Target: the putative protein ID483 (AF322013) from Bradyrhizobium japonicum; the sequence shown may be one domain of it: MPKKAVKLPNGAVWASQKDAEAHFREIRDKFPPRNKIGPGPEFEDLLALLTLYDINWPAEESKIGSGVSYFETRINRTNGGRTIGFWVVRSDGTSLDFSFIKAIAWASRQS
Starting antibody Fv, heavy and light chains, each numbered sequentially from 1: VH: EVQLVQSGAEVKKPGASVKVSCKASGFSLYTHLLHWVRQRPGQGLEWIGWIFPVLKSRMFDPKFQGKARITVDASISTAYLELSRLRSDDTAVYYCSRPNLEYWGQGTLVTVSS VL: AVVMTQTPLSLPVTLGQPASISCKSSQSLVDNDGITNLNWFQQRPGQSPKRLIYLVSNRISGVPDRFSGSGSGTDFTLKISRVEAEDLGVYYCWQFLGLQITFGQGTKLEIK

Computed backbone of the complex, before any changes:
């Protein structure tokens, strides 16, 4: 299958899903757990990505919810190891995880 | 809790401009994508465009490119739609909306007549 | 851009009878993961549109089970198993591919 570009509403573009994944992994590595990803370029990229994913879902399924205060990374512990994933912290203080891999796959289909 | 409250009805002459406001409460206007949609009398829905304030990003249906301008003043949680060079076929109800969160403003009737 | 075409544009009905509305897209809306951003609005007379169905077949909370959505690829259908008076109004399919919303023309459901 031909590679699909990934384009975000903030104008960010990658030639492939692999390139976009590399970018978001760099963000994850720059902000180890307990470090807030507040307003700035990384926040804008994460919010742009999450918005494309979120438009598929009704209000009760929304990861953005009432609004985004910041993002962060957290350690997820599972059988056989642990992973670091992105979490969105909403304006009402609640938080949810999201998969940037799945969101990028969806974004590539929007192009 | 979530509300989108729009400004009142407007009557304009052809060639004029109009600016419709949409005040948001119960959610962050700055971190959400907001749509403008119109409905001409007896006709279907027409998407005008969206604004994503934090990203300073906008997109418009080509029909409205250069005719519509969408802005946000986040300090008062208010979005604006401005239409220029109004014609009689711009007579419509204009809505601000968050379709994926199921909230619509009450609509603003803009009437363009001589 | 994706063009959404609804048929019929006007659908006269008898209360208690079924109704069916077709929506066709100019390009496939299905992806490899089975997620398709195809949605339906209901607009009752004098009201703002309300979401009815999301992702082809999922009812929004509070929508009666007499409403069902189906389809794949480019062909989608909204069905009402038994039309009630409160169902009268206009129904729109819509999608958000390419960061642009396109609506079908609307199908007016009205009494025969």
């Amino acid at each position: 299958m031909p590679k699909k570009a990934v384009k975000l509403p903030n104008g960010a573009v990658w030639a492939s899903q692999k390139d976009a994944e590399a970018h978001f992994r760099e963000i994850r590595d720059k902000f180890p757990p307990r470090n807030k990803i507040g307003p700035g370029p990384e926040f804008e990229d994460l919010l742009a990505l999450l918005t494309l994913y979120d438009i598929n879902w009704p209000a009760e399924e929304s990861k953005i919810g009432s609004g985004v205060s910041y993002f962060e990374t957290r350690i997820n512990r599972t059988n056989g190891g642990r992973t670091i994933g992105f979490w969105v912290v909403r304006s009402d203080g609640t938080s949810l995880d999201f998969s940037f891999i799945k969101a990028i796959a969806w974004a590539s289909r929007q192009s | 809790e979530v509300q989108l409250v729009q400004s009142g009805a407007e009557v304009k002459k052809p060639g004029a401009s109009v600016k419709v406001s949409c005040k948001a409460s119960g959610f962050s206007l700055y971190t959400h994508l907001l749509h403008w949609v119109r409905q001409r009398p007896g006709q279907g829905l027409e998407w005008i465009g969206w604004i994503f304030p934090v990203l300073k990003s906008r997109m418009f249906d080509p029909k409205f490119q250069g005719k519509a301008r969408i802005t946000v003043d986040a300090s008062i949680s208010t979005a604006y739609l401005e239409l220029s060079r109004l014609r009689s076929d711009d007579t419509a109800v204009y809505y601000c909306s968050r379709p994926n969160l199921e909230y619509w403003g009450q609509g603003t009737l803009v009437t363009v007549s001589s | 851009a994706v063009v959404m075409t609804q048929t019929p544009l006007s659908l006269p009905v008898t209360l208690g009878q079924p109704a069916s509305i077709s929506c066709k897209s100019s390009q496939s809306l299905v992806d490899n993961d089975g997620i398709t951003n195809l949605n339906w609005f209901q607009q009752r007379p004098g009201q703002s549109p309300k979401r009815l169905i999301y992702l082809v077949s999922n009812r929004i909370s509070g929508v009666p089970d007499r409403f069902s959505g189906s389809g794949s690829g480019t062909d989608f259908t909204l069905k009402i198993s038994r039309v009630e008076a409160e169902d009268l109004g206009v129904y729109y399919c819509w999608q958000f591919l390419g960061l642009q919303i396109t609506f079908g023309q609307g199908t007016k459901l009205e009494i025969k």
The structures here, and the changes in binding reported for them, are what a computational model predicts; nothing was observed in an experiment.

## Trial 1: light Tyr54Asn

Light Tyr54 is a framework residue just before CDR-L2. What follows when the mutation Tyr54Asn replaces its aromatic ring with a small polar amide?

Result: The mutant is expected to reduce affinity by a large margin, so the starting design remains the reference. In the reference, Tyr54 packs against target Trp57 and Pro58. With Asn the model gives no placement it trusts, so new contacts cannot be read. A likely reason is that a small polar group cannot replace an aromatic ring beside Trp and Pro.

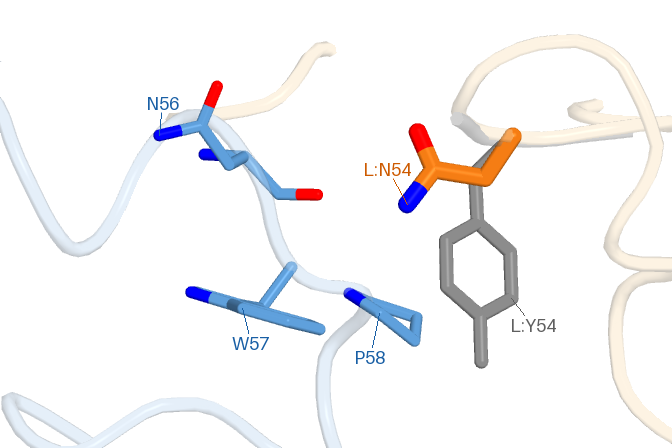
Light Tyr54Asn laid onto the earlier design's pose, with the old side chain gray, the new one orange, and target Asn56, Trp57 and Pro58 blue. Here and below, any dashes link polar atoms that lie close in one sampled model; a bond that most other predictions lack is treated as absent in the text.

## Trial 2: light Val30Ala

Light Val30 lies in CDR-L1. Does trimming it to Ala matter?

Result: Affinity is expected to be greatly enhanced, and this mutant becomes the reference. Val30 has no steady contact with the target, whereas the backbone of Ala30 hydrogen-bonds to target Arg109. The smaller side chain may let the loop sit closer, though one hydrogen bond seems a thin explanation for so large a predicted gain.

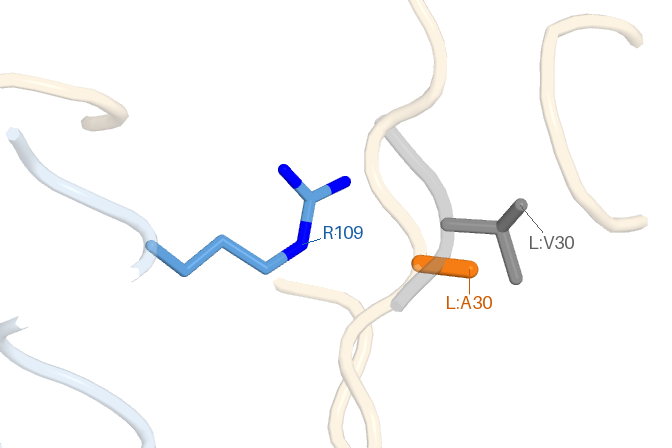
Light Val30Ala, with target Arg109.

## Trial 3: heavy Glu102Lys

Heavy Glu102 is in CDR-H3, near target Glu60. The mutation Glu102Lys reverses its charge. Should that help?

Result: No; the mutant is expected to reduce affinity strongly, and the reference stands. Glu102 packs on target Ala59, and its side chain hydrogen-bonds to the Ala59 backbone, despite the like charge of Glu60 nearby. Lys should suit Glu60 on charge alone, yet the model finds no dependable pose for it. The longer, oppositely charged side chain may be unable to take over the contacts at Ala59.

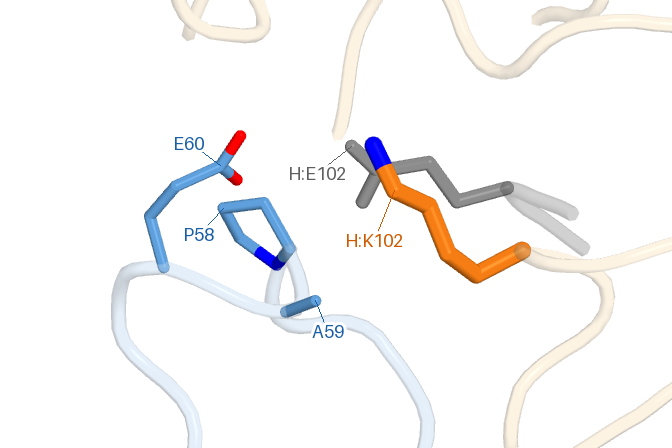
Heavy Glu102Lys, with target Pro58, Ala59 and Glu60.

## Trial 4: light Ser28Asp

Light Ser28, in CDR-L1, sits close to target Arg109. Does an acidic residue here gain from that positive charge?

Result: The mutant is expected to leave affinity about where it was, and the reference is kept. The backbone of Ser28 hydrogen-bonds to Arg109; Asp28 has no steady contact at all. Opposite charges should attract, but no salt bridge appears in the model, which may be why the added charge brings no predicted benefit.

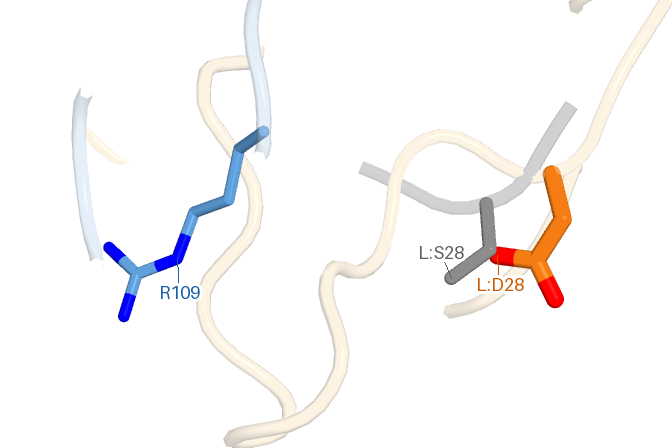
Light Ser28Asp, with target Arg109.

## Trial 5: heavy Val54Ala

Heavy Val54 belongs to CDR-H2 and faces a helix of the target. What does a smaller side chain do there?

Result: This mutation is expected to enhance affinity, and the mutant becomes the new reference. Val54 makes only light contact with target Phe43, Glu44 and Leu47, and Ala54 touches just the last two. Elsewhere, heavy Thr31 now packs on Val68, while three contacts are lost: heavy Phe52 with Pro9, light Leu55 with Asn56, and the light Ala30 backbone hydrogen bond to Arg109. Contacts alone do not explain the gain; relief of crowding is one possibility.

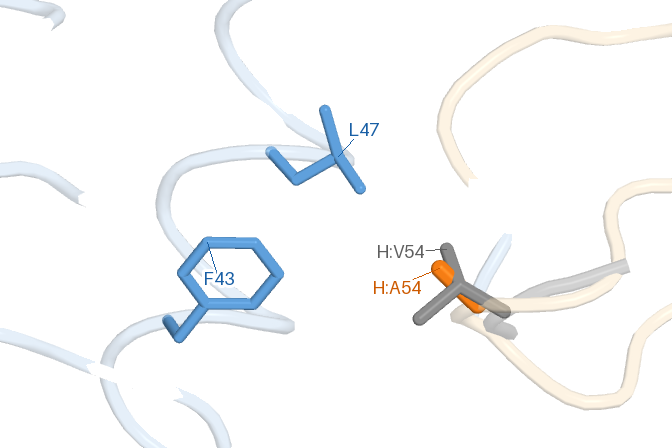
Heavy Val54Ala, with target Phe43 and Leu47.

## Trial 6: heavy Ala54Phe

The same CDR-H2 position now receives a large aromatic side chain. Is filling the space more useful than leaving it open?

Result: Here the mutant is expected to reduce affinity, so Ala54 stays in the reference. Phe54 does pack on target Phe43, Glu44 and Leu47. Light Asp31 also gains packing on Trp106, light Leu55 packs on Asn56, and the light Asn37 side chain hydrogen-bonds to the Ile55 backbone. Only the heavy Thr31 contact with Val68 is lost. More contact therefore does not mean stronger predicted binding; the bulk of Phe may carry a cost that the contacts do not show.

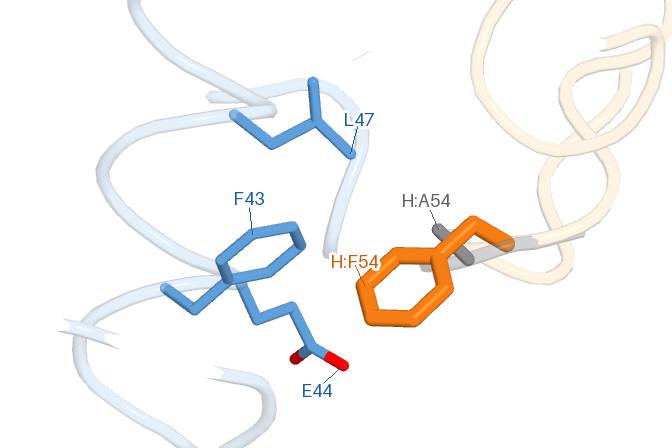
Heavy Ala54Phe, with target Phe43, Glu44 and Leu47.

## Trial 7: heavy Leu55Val

Next door in CDR-H2, heavy Leu55 lies against the target. How much does shortening it to Val cost?

Result: Little or nothing: affinity is expected to be nearly unchanged, and the reference is retained. Leu55 packs on target Pro9, Asn10, Glu44 and Ala48, while Val55 keeps only Asn10 and Glu44. Heavy Phe52 now packs on Pro9, which may partly make up for the loss. Both side chains are hydrophobic.

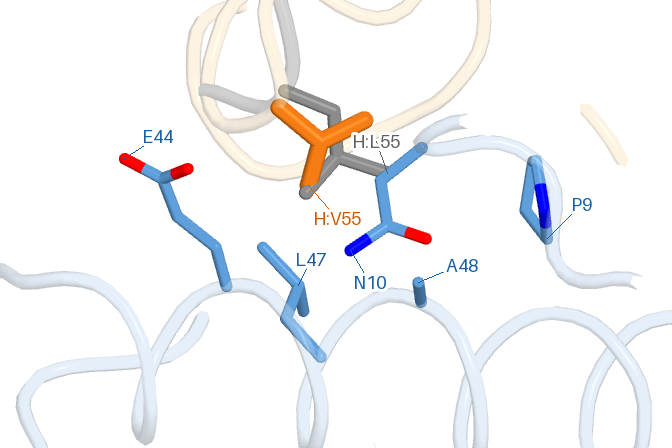
Heavy Leu55Val, with target Pro9, Asn10, Glu44, Leu47 and Ala48.

## Trial 8: heavy Ser28Gly / light Tyr54Glu

Two mutations come together: Ser28Gly in CDR-H1, which removes a small side chain, and Tyr54Glu in the light framework, which swaps an aromatic ring for an acid. What is their joint effect?

Result: Together they are expected to reduce affinity severely, and the reference does not change. The Ser28 backbone pairs with that of target Ser66. Light Tyr54 packs on Trp57 and Pro58, and its side chain hydrogen-bonds to Glu61. Neither new residue has a trustworthy pose. An acid near Glu61 would probably be repelled, but the pair does not show how the loss is shared.

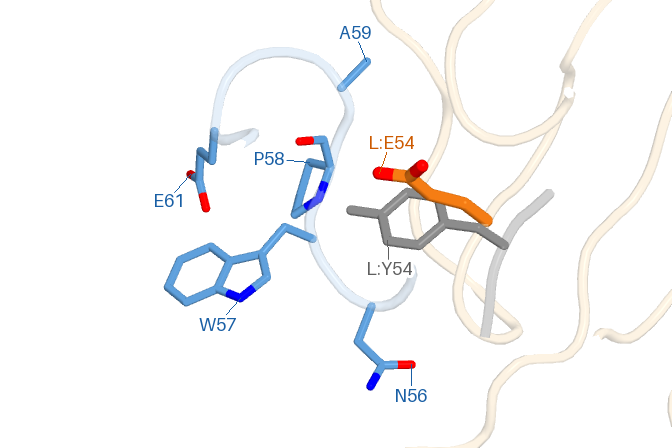
Light Tyr54Glu, with target Asn56, Trp57, Pro58, Ala59 and Glu61.

## Trial 9: light Gly98Asn

Light Gly98 is in CDR-L3, near the target's C-terminal end. Can a polar side chain find a partner there?

Result: It finds none, and affinity is expected to stay about the same; the reference is unchanged. Gly98 has only slight contact with target Gln110, and Asn98 has no steady contact. Light Leu55 gains packing on Asn56. With so little contact at this position to begin with, a neutral result is unsurprising.

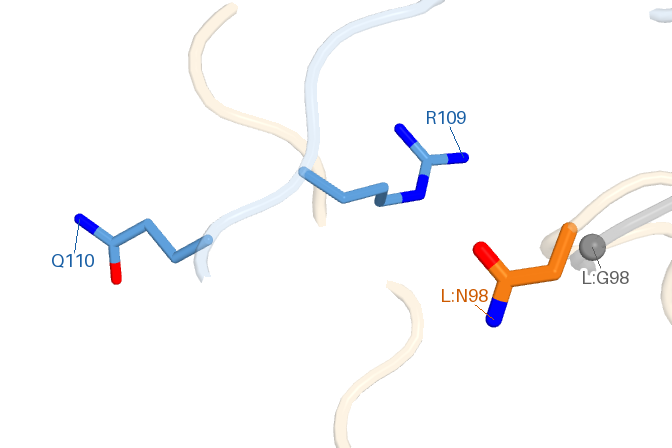
Light Gly98Asn, with target Arg109 and Gln110.

## Trial 10: light Tyr54Leu

Leu is hydrophobic, like much of Tyr, but has neither ring nor hydroxyl. Is that enough at light position 54?

Result: Apparently not, since the mutant is expected to reduce affinity by a wide margin, and Tyr54 remains in the reference. Leu54 still packs on target Pro58 but loses both the packing on Trp57 and the hydrogen bond to Glu61. Greasiness alone seems insufficient beside this Trp.

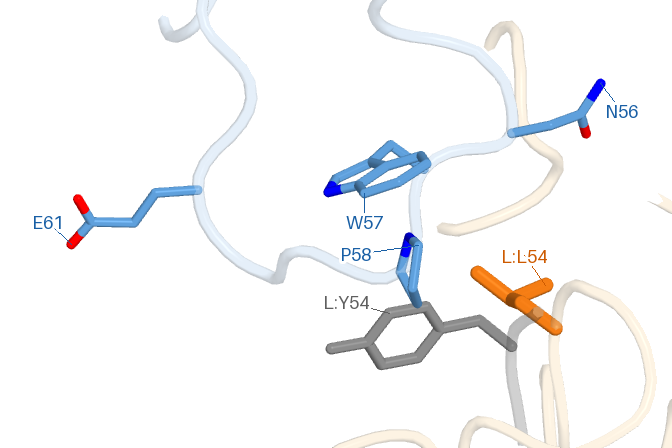
Light Tyr54Leu, with target Asn56, Trp57, Pro58 and Glu61.

## Trial 11: heavy Gly26Asp / Phe27Leu

Both mutations fall at the start of CDR-H1: one adds a charge, the other replaces an aromatic residue with an aliphatic one. Does the target notice?

Result: Barely, it seems; affinity is expected to hold steady, and the reference stays. Phe27 packs on target Ser66 and Gly26 touches it lightly, but neither Asp26 nor Leu27 has a steady contact. The heavy Ser28 backbone pairing and the heavy His32 packing, both with Ser66, also go. In return, the heavy Asn100 side chain hydrogen-bonds to the Asp54 backbone, and light Leu55 packs on Asn56. These gains may offset the losses.

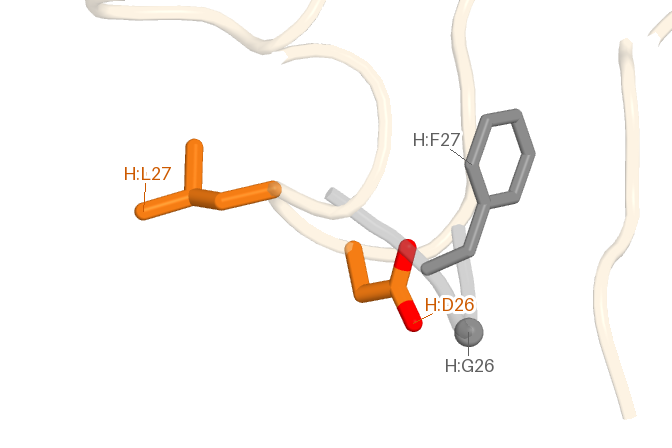
Heavy Gly26Asp/Phe27Leu, with the old binder laid onto the new pose; no target residue is close enough to be drawn.

## Trial 12: heavy Phe27Lys / His32Asn

CDR-H1 changes again, with a positive charge at position 27 and a smaller polar side chain at 32. Which way does the balance fall?

Result: Neither way: the mutant is expected to have essentially unaltered affinity, and the reference is kept. Lys27 loses the Phe27 packing on target Ser66. His32 packs on Ile64 and Ser66 and hydrogen-bonds through its side chain to the Gly65 backbone; Asn32 keeps only Ile64. The Ser28 pairing with Ser66 is lost too. New side-chain hydrogen bonds, from heavy Asn100 to the Asp54 backbone and light Asn37 to the Ile55 backbone, plus light Leu55 packing on Asn56, may compensate.

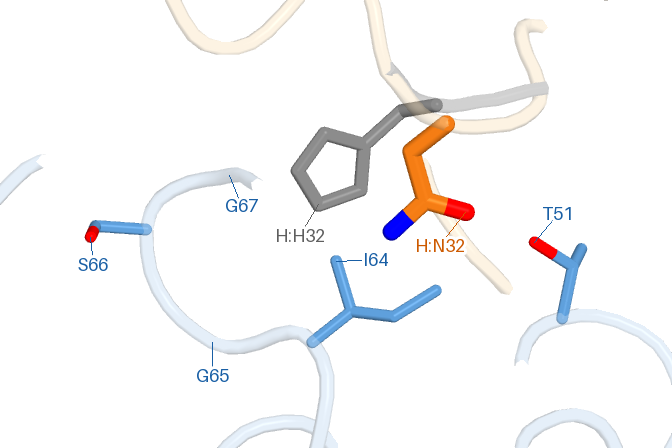
Heavy His32Asn, with target Thr51, Ile64, Gly65, Ser66 and Gly67.

## Trial 13: heavy His32Leu / light Asp33Gly

This mutant makes heavy position 32 hydrophobic and removes an acidic side chain from CDR-L1. Does losing that charge weaken binding?

Result: Not visibly in this pair, as affinity is expected to be much the same, and the reference remains. Leu32 packs on target Ile64, Ser66 and Gly67 but gives up the His32 hydrogen bond to the Gly65 backbone. Gly33 loses Asp33's salt bridge with Arg109. The same three gains appear as in the previous mutant, at heavy Asn100, light Asn37 and light Leu55. One mutation could be masking the other.

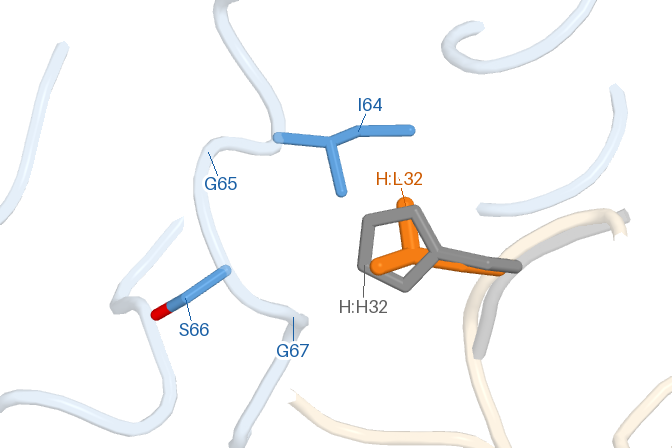
Heavy His32Leu, with target Ile64, Gly65, Ser66 and Gly67.

## Trial 14: light Tyr54His

His is aromatic but smaller than Tyr. Can it stand in at light position 54?

Result: Only in part; the mutant is still expected to reduce affinity, and the reference holds. His54 packs on target Trp57 and Pro58, as Tyr54 does, and its side chain hydrogen-bonds to the Asn56 backbone. What disappears is the hydrogen bond to Glu61, a plausible source of the loss.

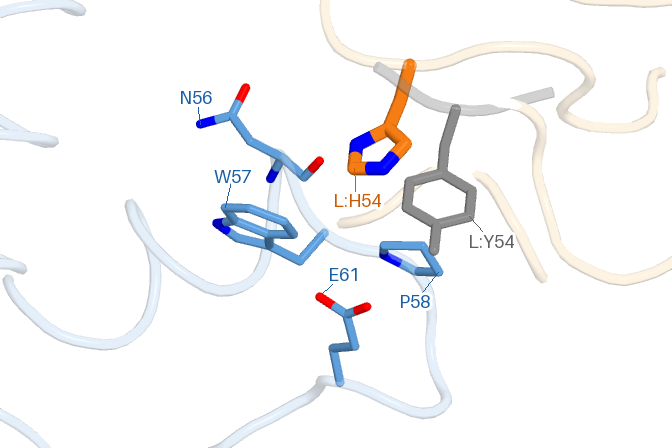
Light Tyr54His, with target Asn56, Trp57, Pro58 and Glu61.

## Trial 15: heavy Phe27Tyr / light Tyr54Ser

One mutation adds a hydroxyl to an aromatic ring in CDR-H1; the other cuts light Tyr54 down to a small hydroxyl side chain. What is the net effect?

Result: A sharp fall is predicted: the pair is expected to reduce affinity greatly, leaving the reference in place. Heavy Tyr27 packs on target Ser66, as Phe27 does, and also on Gly65. Light Ser54 has no steady contact, so the packing on Trp57 and Pro58 and the hydrogen bond to Glu61 all vanish. Gains at light Asn37 and Leu55 do not rescue the mutant. The contacts point to Ser54, though the pair cannot prove it.

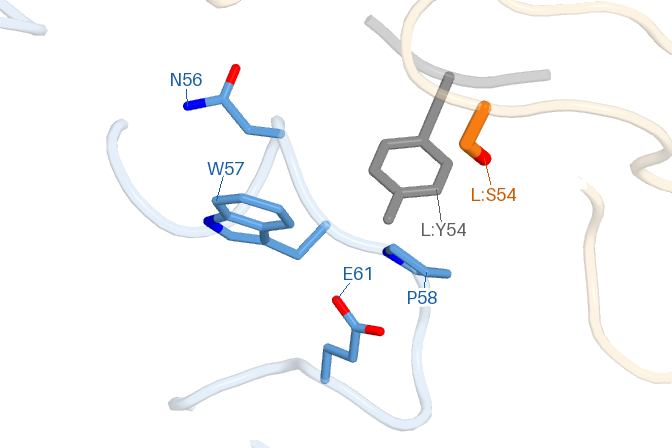
Light Tyr54Ser, with target Asn56, Trp57, Pro58 and Glu61.

## Trial 16: heavy Glu102Asp / light Asp31Leu

The CDR-H3 mutation keeps the acid but shortens it; the CDR-L1 mutation replaces a charged side chain with a hydrophobic one. Is the exchange worthwhile?

Result: Yes, according to the model: the pair is expected to enhance affinity, and it becomes the reference. Glu102 has no steady contact in the preceding reference, while Asp102 packs on target Pro58 and Ala59 and hydrogen-bonds through its side chain to the Ala59 backbone. Asp31 gives up a salt bridge with Arg109, but Leu31 packs on Trp106, Arg109 and Gln110. Heavy Asn100 also bonds to the Asp54 backbone, and the backbones of light Ser28 and Ala30 to Arg109. Both sites gain packing, so the credit cannot be divided.

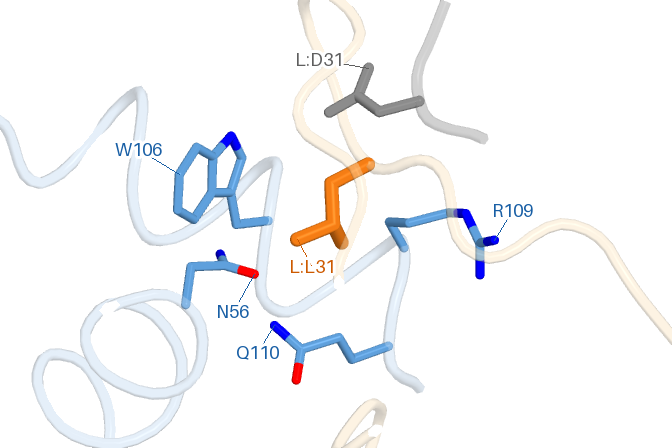
Light Asp31Leu, with the old binder laid onto the new pose and target Asn56, Trp106, Arg109 and Gln110.

## Trial 17: heavy Ser28Thr

Thr adds one methyl group to Ser in CDR-H1. Is so small a mutation felt?

Result: Affinity is expected to remain level, and the reference is not replaced. Ser28 has no steady contact in this reference. Thr28 pairs backbone to backbone with target Ser66 and hydrogen-bonds to Ser91, while light Leu31 loses its packing on Gln110. Why two added hydrogen bonds bring no predicted gain is not clear from the contacts.

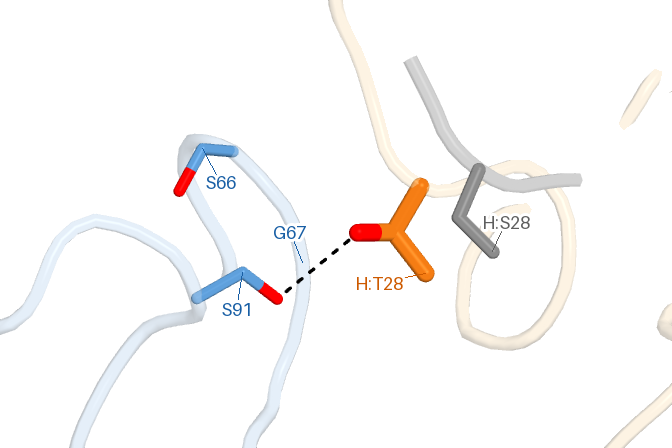
Heavy Ser28Thr, with target Ser66, Gly67 and Ser91.

## Trial 18: light Leu55Phe

Light Leu55, in CDR-L2, lies near two target Trp residues. Does an aromatic ring do better?

Result: No clear difference is expected in affinity, and the reference stands. Leu55 packs on target Asn56 and Trp57; Phe55 keeps both and adds Trp106. Heavy Trp50 packs on Pro9, light Asp33 forms a salt bridge with Lys102, and light Gly98 pairs with Gln110. Against that, heavy Leu33 loses Thr51, heavy Leu55 loses Leu47, and heavy Asn100 loses its bond to the Asp54 backbone. Gains and losses may cancel.

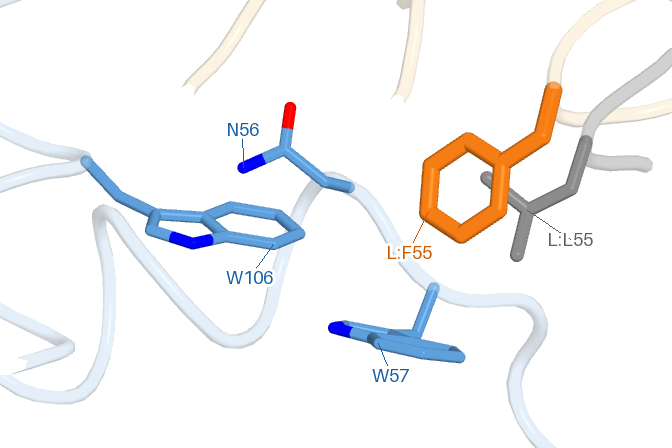
Light Leu55Phe, with target Asn56, Trp57 and Trp106.

## The final design

The best design overall is the reference set in Trial 16. It carries heavy Val54Ala and Glu102Asp with light Val30Ala and Asp31Leu, and is expected to enhance affinity greatly over the start.

Final design, heavy and light chains: VH: EVQLVQSGAEVKKPGASVKVSCKASGFSLYTHLLHWVRQRPGQGLEWIGWIFPALKSRMFDPKFQGKARITVDASISTAYLELSRLRSDDTAVYYCSRPNLDYWGQGTLVTVSS VL: AVVMTQTPLSLPVTLGQPASISCKSSQSLALNDGITNLNWFQQRPGQSPKRLIYLVSNRISGVPDRFSGSGSGTDFTLKISRVEAEDLGVYYCWQFLGLQITFGQGTKLEIK

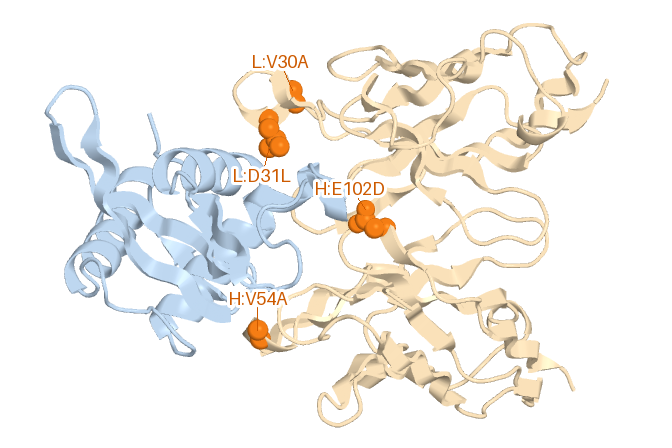
The whole final complex, target pale blue and binder pale orange, with the side chains that differ from the start as orange spheres.

## What this target wants from a binder

The predictions speak most firmly about light position 54. Asn, Leu and His each reduce predicted affinity alone, as do Glu and Ser alongside a second mutation. They favor Tyr, which combines an aromatic ring for target Trp57 and Pro58 with a hydrogen bond to Glu61. His, which keeps the ring contacts, loses less than the others.

Small side chains are favored at two places: Ala at light 30, and Ala at heavy 54, where both Val and Phe do less well. Bulk at heavy 54 is best avoided, even though it adds contacts.

At heavy 102, the predictions favor an acid beside Ala59 and warn against Lys. Asp there and Leu at light 31, over Trp106 and Arg109, look good together, but their separate contributions are unknown.

Other positions appear tolerant. Heavy 55 and light 55 accept a change of hydrophobic side chain, and light 28 and 98 accept a polar one without benefit. Heavy 27 and 32 and light 33 also seem forgiving, but their neutral results come from paired mutations that could hide opposing effects. Light Phe96 on Ile55, and light Leu99 on Pro9, Thr51 and Leu52, are part of the modelled interface but were never varied, so their importance remains open.